Designing a nanobody against the phage PhiH1 repressor

How does a binder cover a surface where oily, aromatic and charged groups lie side by side? On the phage PhiH1 repressor protein from Haloferacales, the site combines a loop of isoleucine, alanine and proline with nearby aromatic rings and charged side chains. Burying nonpolar surface is generally favorable, while burying a charge costs energy unless it finds a partner.

The target sequence, which may be one domain of the protein, is: MTKSDDAILELLSECGIAIPPRAIAFNIQNVSRPTIDRRLPKLERAGLVSRYDDPQGYTEITDRGRAYLAGEVDADDIEDFEE

The starting nanobody is: QVQLVESGGGLVQAGDSLRLSCAASGRTSGILVMAWFRQAPGKEREFVAAIFLRGGYTYYADSVRGRFTISKDNAKNTVNLRMNSLKSEDTAIYYCAAIDSSSKKRKLDVPEGYYWGQGTQVTVSS

Backbone model:
Amino acid sequence: MTKSDDAILELLSECGIAIPPRAIAFNIQNVSRPTIDRRLPKLERAGLVSRYDDPQGYTEITDRGRAYLAGEVDADDIEDFEE
Amino acid sequence: QVQLVESGGGLVQAGDSLRLSCAASGRTSGILVMAWFRQAPGKEREFVAAIFLRGGYTYYADSVRGRFTISKDNAKNTVNLRMNSLKSEDTAIYYCAAIDSSSKKRKLDVPEGYYWGQGTQVTVSS
Repeated sequence: MTKSDDAILELLSECGIAIPPRAIAFNIQNVSRPTIDRRLPKLERAGLVSRYDDPQGYTEITDRGRAYLAGEVDADDIEDFEE
Repeated sequence: QVQLVESGGGLVQAGDSLRLSCAASGRTSGILVMAWFRQAPGKEREFVAAIFLRGGYTYYADSVRGRFTISKDNAKNTVNLRMNSLKSEDTAIYYCAAIDSSSKKRKLDVPEGYYWGQGTQVTVSS
């Protein structure tokens, strides 16, 4: 998990709907679009977000992603995905 | 269950500014997003701008980015669209729209899943 991952998940948690990567990039000052494109597939593999309508389509947070933000999921339990 | 009322449309000249307002009433506590879409004659309804009521995040269609500003008045469940540097291609019926927490698999910039207002006409002459 990176600092960018936490920012992406916090934004998605507050949005509550599925949004495209360009909307994520527009609202996070310190995270570039290429970084978002690199991190979203990893967050999906970890079960923290759902993506659909093609990998570049829409992203929304999952219940596991919300549990992670609440401190209910140990970062070590998801460390097996690489940056 | 959510009622949306637009106001502020009208006839203006290219280069002018216009401010649209949308007031939400009824069952408003679950609203996640308020947005503006527009529809020109013979075209499909297209996304213009959105604001998330939690966090205040915004998003804009590329065609209006830098010219239009969406904002909210937290006290009134009111969303405004300030439209600067209007062009003839901005001529359309502008619809206020909302998604609430009861919708599933809803997407930000497509019409499916939104509640709709009646629309307000914006006409930009050259």

All structures here are computer models, and the effects on binding are predicted from them without any measurement. Residues are numbered sequentially along each chain, with no antibody numbering scheme.

At the outset, the binder's CDR2 loop lies against the target's helical residues, including Glu14, Phe26 and Asn27, while CDR3 runs along the target loop from Gly16 to Pro20. Each round makes one edit to the template, the best binder so far, and is judged against it.

What happens with leucine in place of Lys107, in CDR3? The predicted effect is negative. Lysine forms a salt bridge with the target's Asp53 and rests against its Tyr58. Leucine instead meets the target's Ile17 and Ile19 and makes a backbone hydrogen bond with Ala18, while the binder's Arg106 loses its own hold on Ile17 and Ala18. The loop seems to shift, and its new contacts apparently fail to repay those lost.

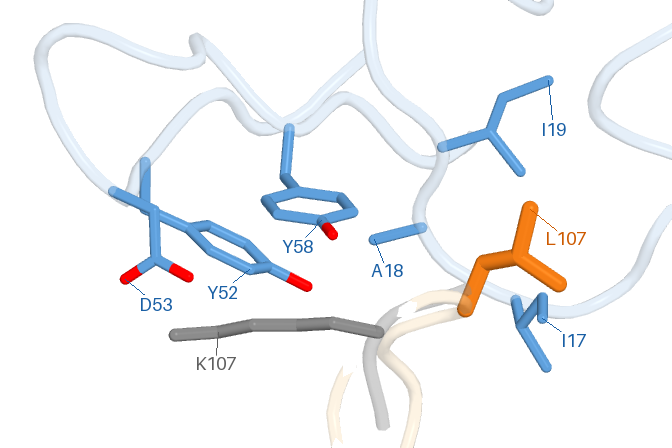
Leucine (orange, new) replaces the binder's Lys107 (gray, old), with target residues in blue, including Ile17, Ala18, Asp53 and Tyr58. Dashes in these pictures mark polar contacts in a single prediction; a bond that most other predictions lack is treated as absent in the text.

How does leucine fare in place of Tyr59, in CDR2? The predicted effect is strongly negative. Tyrosine hydrogen-bonds to the target's Arg22 and lies against Arg22, Ala23 and Phe26. Leucine has neither ring nor hydroxyl, which may explain the loss, but the model cannot place this variant reliably, so its contacts are unknown.

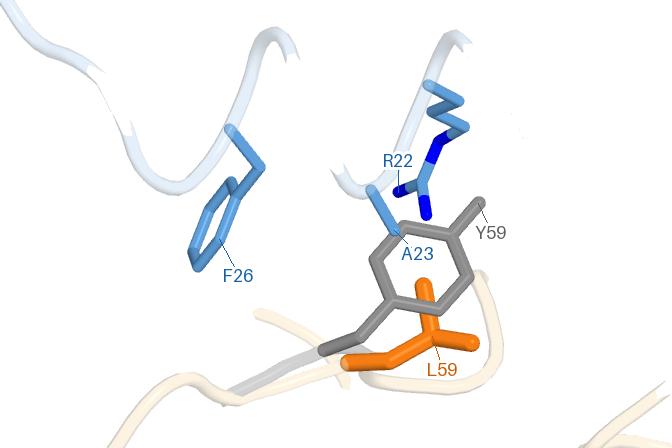
Leucine replaces the binder's Tyr59 near target Arg22, Ala23 and Phe26.

What about lysine in place of Arg54, in CDR2? The predicted effect is neutral. Arginine only grazes the target's Glu14 and lysine sits more fully against it, while the binder's Leu108 loses touch with target Pro20. Both side chains are long and positive, so they plausibly serve equally well. The template keeps arginine.

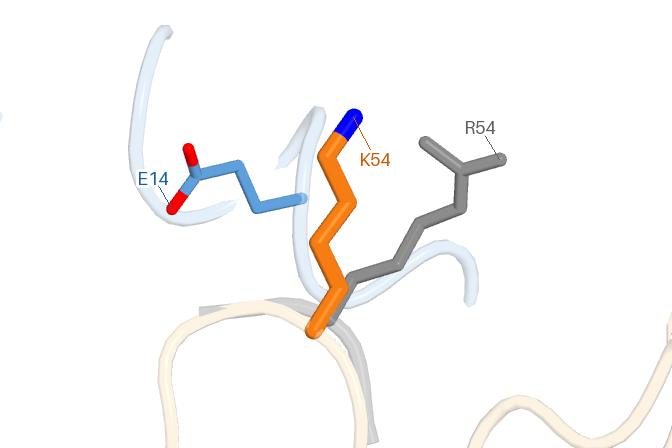
Lysine replaces the binder's Arg54 beside target Glu14.

What does tyrosine do in place of Lys107? Here the predicted effect is positive. The salt bridge to the target's Asp53 goes, but the ring keeps contact with Tyr58 and adds Ala18, Tyr52 and Pro55. Flat rings fit well against proline and other aromatics, and this broad contact is probably worth more than a surface ion pair. Tyr107 enters the template.

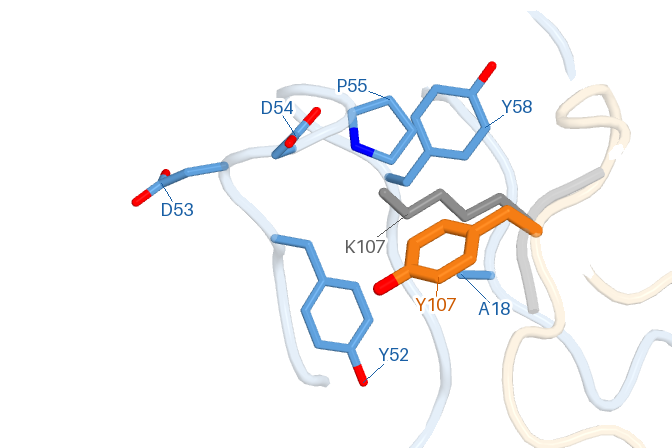
Tyrosine replaces the binder's Lys107 among target Ala18, Tyr52, Asp53, Pro55 and Tyr58.

What follows from serine in place of Tyr107? The edit has a negative predicted effect. Serine still touches the target's Tyr58 but no longer reaches Ala18, Tyr52 or Pro55. A hydroxyl without the ring seems too little to cover this patch.

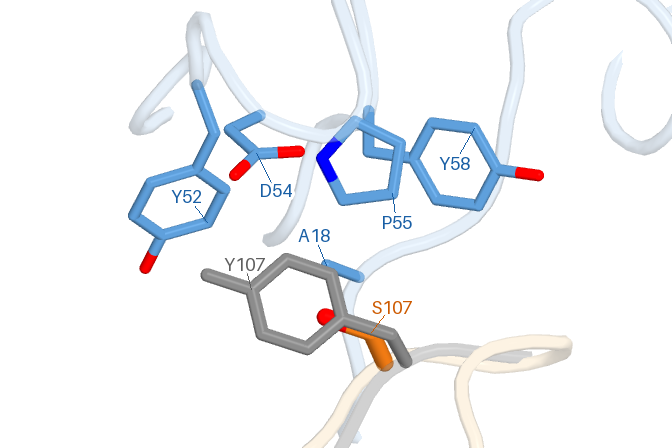
Serine replaces the binder's Tyr107 near target Ala18, Tyr52, Pro55 and Tyr58.

And methionine in place of Tyr107? Its predicted effect is negative. Of the ring's partners, only the target's Tyr58 remains, and faintly. The binder's Arg106 and Leu108 also lose their backbone hydrogen bonds to target Ala18, and Leu108 leaves Ile17. A flexible nonpolar chain appears to be a poor stand-in for the ring.

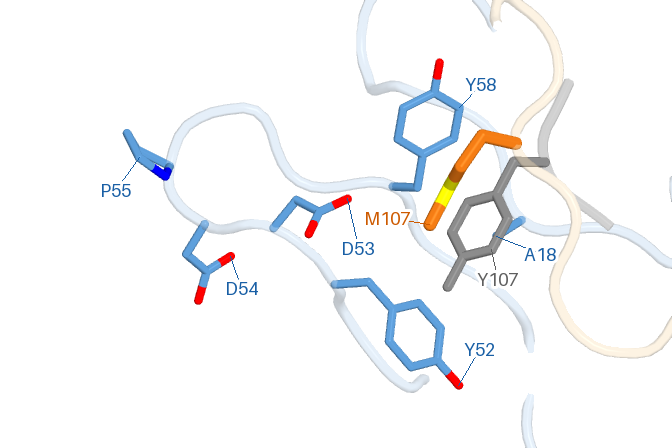
Methionine replaces the binder's Tyr107 near target Ala18, Tyr52, Pro55 and Tyr58.

What comes of methionine in place of Leu53, in CDR2? The predicted effect is negligible. Neither residue keeps a consistent contact with the target, so exchanging one nonpolar chain for another probably leaves the interface undisturbed. Leucine stays.

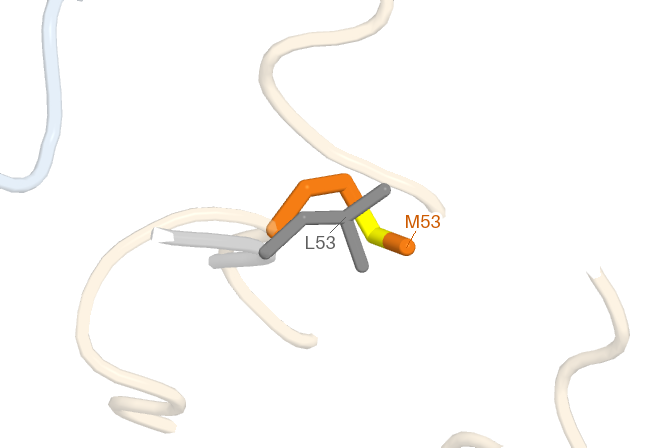
Methionine replaces the binder's Leu53, with no target residue near enough to show.

How does the binder respond to tyrosine in place of Leu32, in CDR1? The predicted effect is sharply negative. In the template, leucine rests on the target's Ile17, whereas tyrosine merely brushes Cys15. The binder's Ile99 also leaves Ile17, Leu108 leaves target Pro20, and Tyr59 trades target Phe26 for Pro20. Such scattered changes suggest that the larger ring nudges the whole binder out of position.

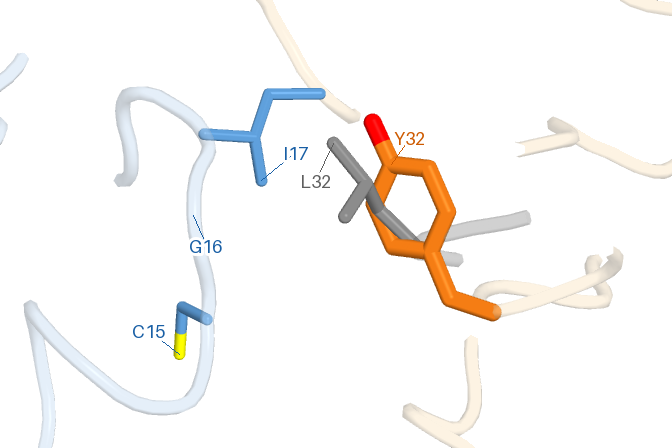
Tyrosine replaces the binder's Leu32 near target Cys15, Gly16 and Ile17.

What is the result of tryptophan in place of Tyr107? The predicted effect comes out negative. Tryptophan keeps the target's aromatic Tyr52 and Tyr58 but misses Ala18 and Pro55. Taken with the other edits here, this suggests that the patch favors tyrosine's particular shape, and that more bulk or more nonpolar surface is not enough.

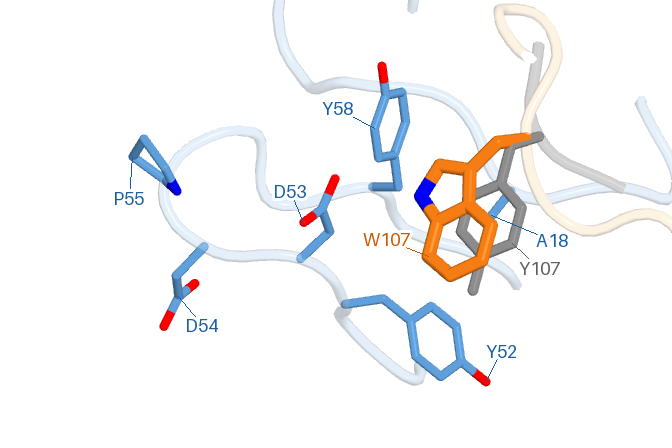
Tryptophan replaces the binder's Tyr107 near target Ala18, Tyr52, Pro55 and Tyr58.

What about histidine in place of Gly55, in CDR2? This has a negative predicted effect. Glycine scarcely meets the target's Glu14; histidine lies against it, and the binder's Tyr57 gains a hydrogen bond to it. However, the binder's Leu32, Phe52 and Tyr59 lose the target's Ile17, Ile19 and Phe26, respectively. A polar gain at the edge seems to cost more valuable nonpolar contact.

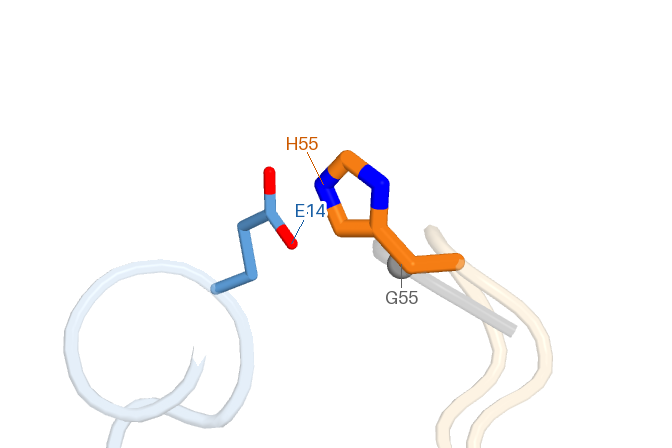
Histidine replaces the binder's Gly55 beside target Glu14.

What happens with isoleucine in place of Val33, in CDR1? The predicted effect is negative. Both residues touch the target's Ile17, but after the edit the binder's Ile99 no longer does. One added carbon may be enough to crowd the side chains that share Ile17.

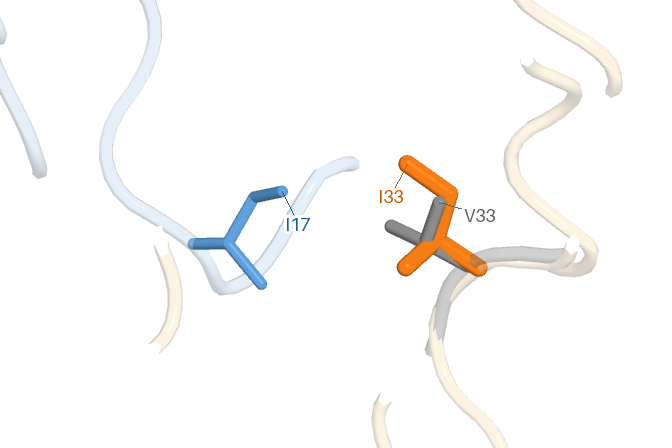
Isoleucine replaces the binder's Val33 beside target Ile17.

How does leucine do in place of Phe52, in CDR2? For this edit the predicted effect is negative. Phenylalanine spans the target's Cys15, Ile17 and Ile19. Leucine falls short of Ile19, and the binder's Ile99 loses target Ile17. The ring's breadth probably helps hold this nonpolar cluster together.

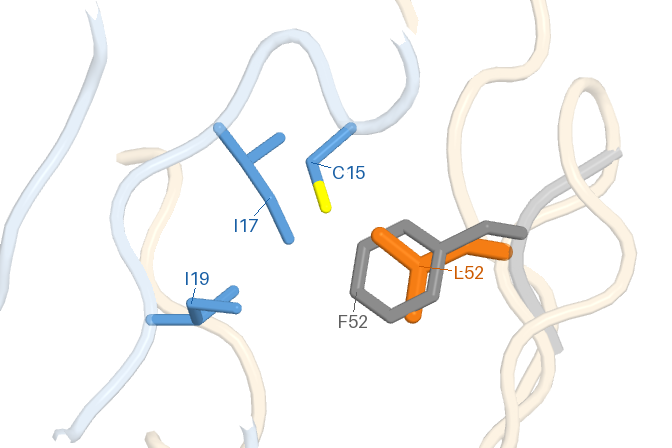
Leucine replaces the binder's Phe52 near target Cys15, Ile17 and Ile19.

What does methionine do in place of the binder's Thr58, in CDR2? The predicted effect is essentially nil. Either residue hydrogen-bonds to the target's Asn27 through its backbone, which likely explains why the side chain matters little. The template retains threonine.

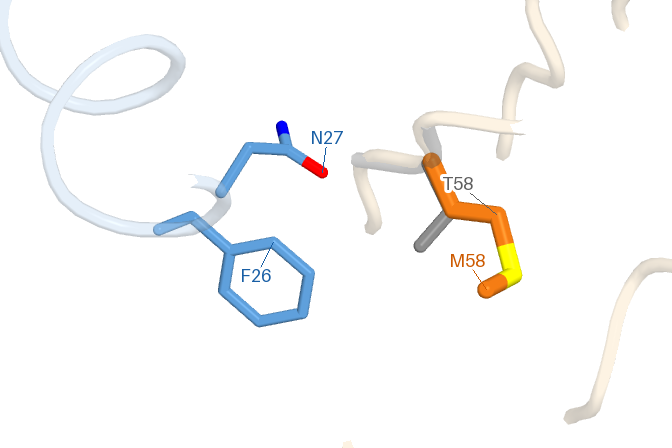
Methionine replaces the binder's Thr58 near target Phe26 and Asn27.

What follows from isoleucine in place of Arg106, in CDR3? The predicted effect is large and negative. Arginine lies along the target's Ile17 and pairs its backbone with Ala18, while isoleucine only skims both. The binder's Leu108 loses its Ala18 bond too, Leu32 leaves target Ile17, and Tyr59 moves from target Phe26 to Pro20. A short, branched side chain may not let the backbones line up.

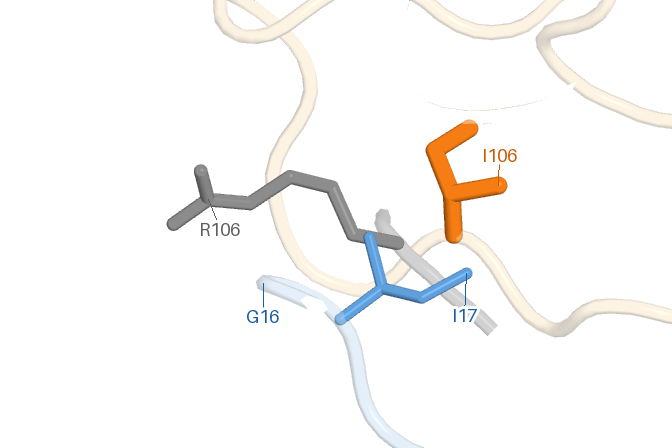
Isoleucine replaces the binder's Arg106 near target Gly16 and Ile17.

And tyrosine in place of Arg106? The predicted effect is strongly negative. Tyrosine keeps the contact with the target's Ile17, but the backbone bond to Ala18 disappears, and the binder's Leu108 loses target Pro20. Both replacements forfeit that bond, so arginine's long, flexible, charged chain may support the loop in a way that neither can.

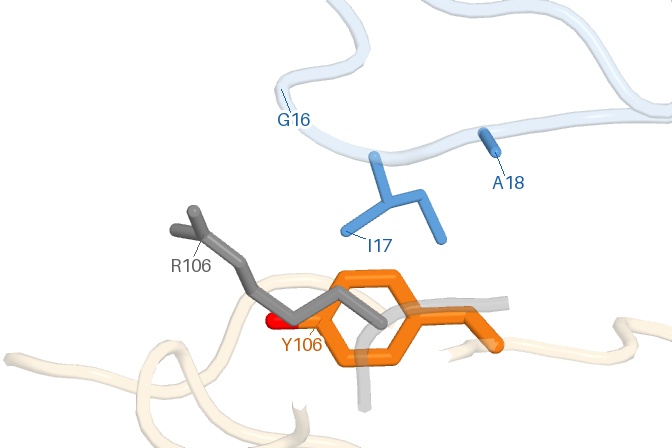
Tyrosine replaces the binder's Arg106 near target Gly16, Ile17 and Ala18.

What comes of methionine in place of Ile99, in CDR3? The predicted effect is about neutral. Methionine touches the target's Ile17 as isoleucine does, and a pliable chain of similar volume can presumably settle into the same space. Isoleucine remains in the template.

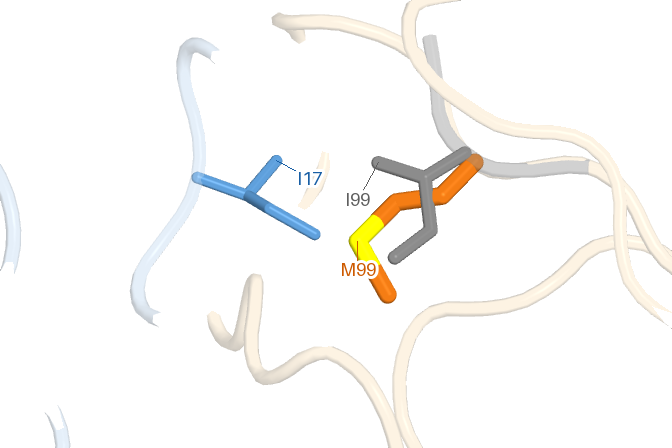
Methionine replaces the binder's Ile99 beside target Ile17.

How does histidine fare in place of Tyr59? Its predicted effect is heavily negative. Histidine stays against the target's Arg22 and Ala23 and picks up Pro20, but lacks the hydrogen bond to Arg22 and the contact with Phe26. A new hydrogen bond from the binder's Tyr57 to target Glu14 does not compensate. As with leucine, the likely shortfall is tyrosine's combination of a broad ring and a far-reaching hydroxyl.

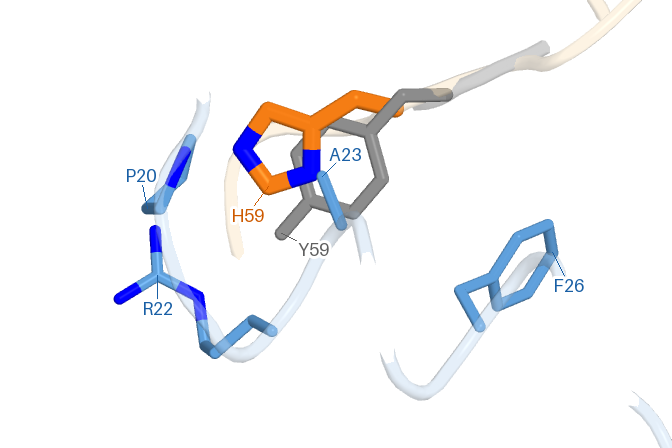
Histidine replaces the binder's Tyr59 near target Pro20, Arg22, Ala23 and Phe26.

What is the result of histidine in place of Leu108, in CDR3? The predicted effect is very negative. Leucine nestles among the target's Ile17, Ile19 and Pro20 and pairs its backbone with Ala18. The variant yields no trustworthy arrangement, so its contacts cannot be read, though a polar ring is plausibly a poor match for such oily surroundings.

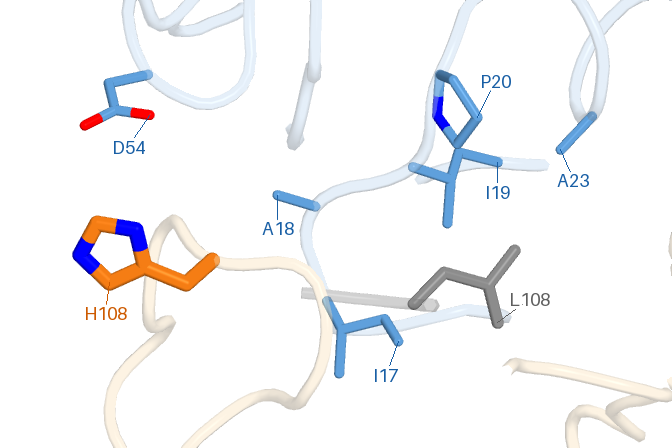
Histidine replaces the binder's Leu108, with the variant overlaid on the template's pose, near target Ile17, Ala18, Ile19 and Pro20.

What happens with leucine in place of Asp109, in CDR3? The predicted effect is positive. Aspartate forms a salt bridge with the target's Arg22 and a hydrogen bond with its Tyr58. Leucine gives up the bridge, settles against Pro20 and Tyr58, and hydrogen-bonds to Tyr58 through its backbone. Covering these rings probably gains more than a charge that must shed water to pair. Leu109 joins the template.

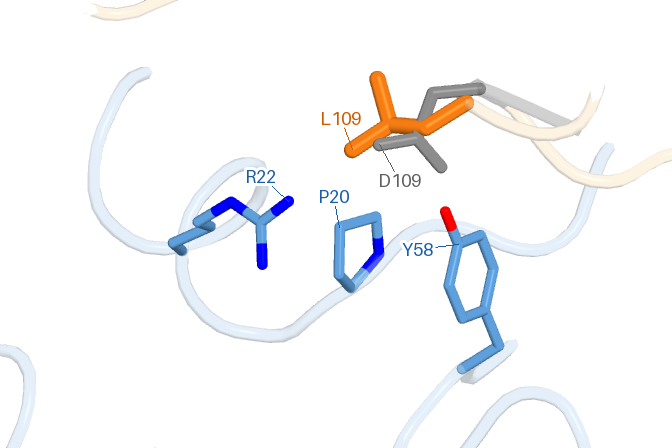
Leucine replaces the binder's Asp109 near target Pro20, Arg22 and Tyr58.

The best design overall carries tyrosine in place of Lys107 and leucine in place of Asp109. It is predicted to bind far better than the starting nanobody, and its interface is modelled with confidence. In that model, the binder's Val110 also touches target Pro55, and its Arg54 forms a salt bridge with target Glu14 while sitting near the like charge of target Arg66.

Its sequence is: QVQLVESGGGLVQAGDSLRLSCAASGRTSGILVMAWFRQAPGKEREFVAAIFLRGGYTYYADSVRGRFTISKDNAKNTVNLRMNSLKSEDTAIYYCAAIDSSSKKRYLLVPEGYYWGQGTQVTVSS

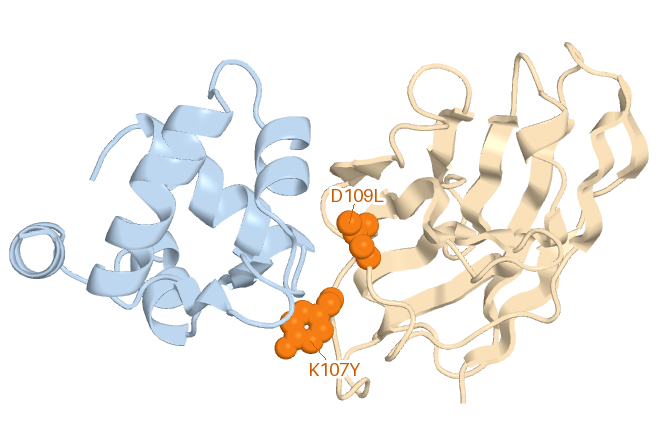
The whole final complex shows the target in pale blue, the binder in pale orange and the side chains that differ from the start as orange spheres.

What, then, does this target want from a binder? The predictions favor a closely fitted nonpolar cluster around the target's Ile17 and Ile19, built from the binder's Leu32, Val33, Phe52 and Leu108, with isoleucine or methionine at 99. They favor arginine at binder position 106, which joins Leu108 in backbone pairing with target Ala18, and tyrosine at 59 to engage the target's Arg22 and Phe26. Over the target's Pro20, Tyr52, Pro55 and Tyr58, they prefer the binder's Tyr107 and Leu109 to the original charged residues, even at the price of salt bridges.

Binder positions 53, 54 and 58 tolerate the one substitution tried at each. The changes to avoid, by these predictions, are added bulk at binder positions 32, 33 and 55, smaller side chains at 52 and 59, a polar ring at 108, and edits that loosen the backbone pairing with target Ala18. Throughout, the favored side chain is one that fits its own patch while leaving its neighbors' contacts intact.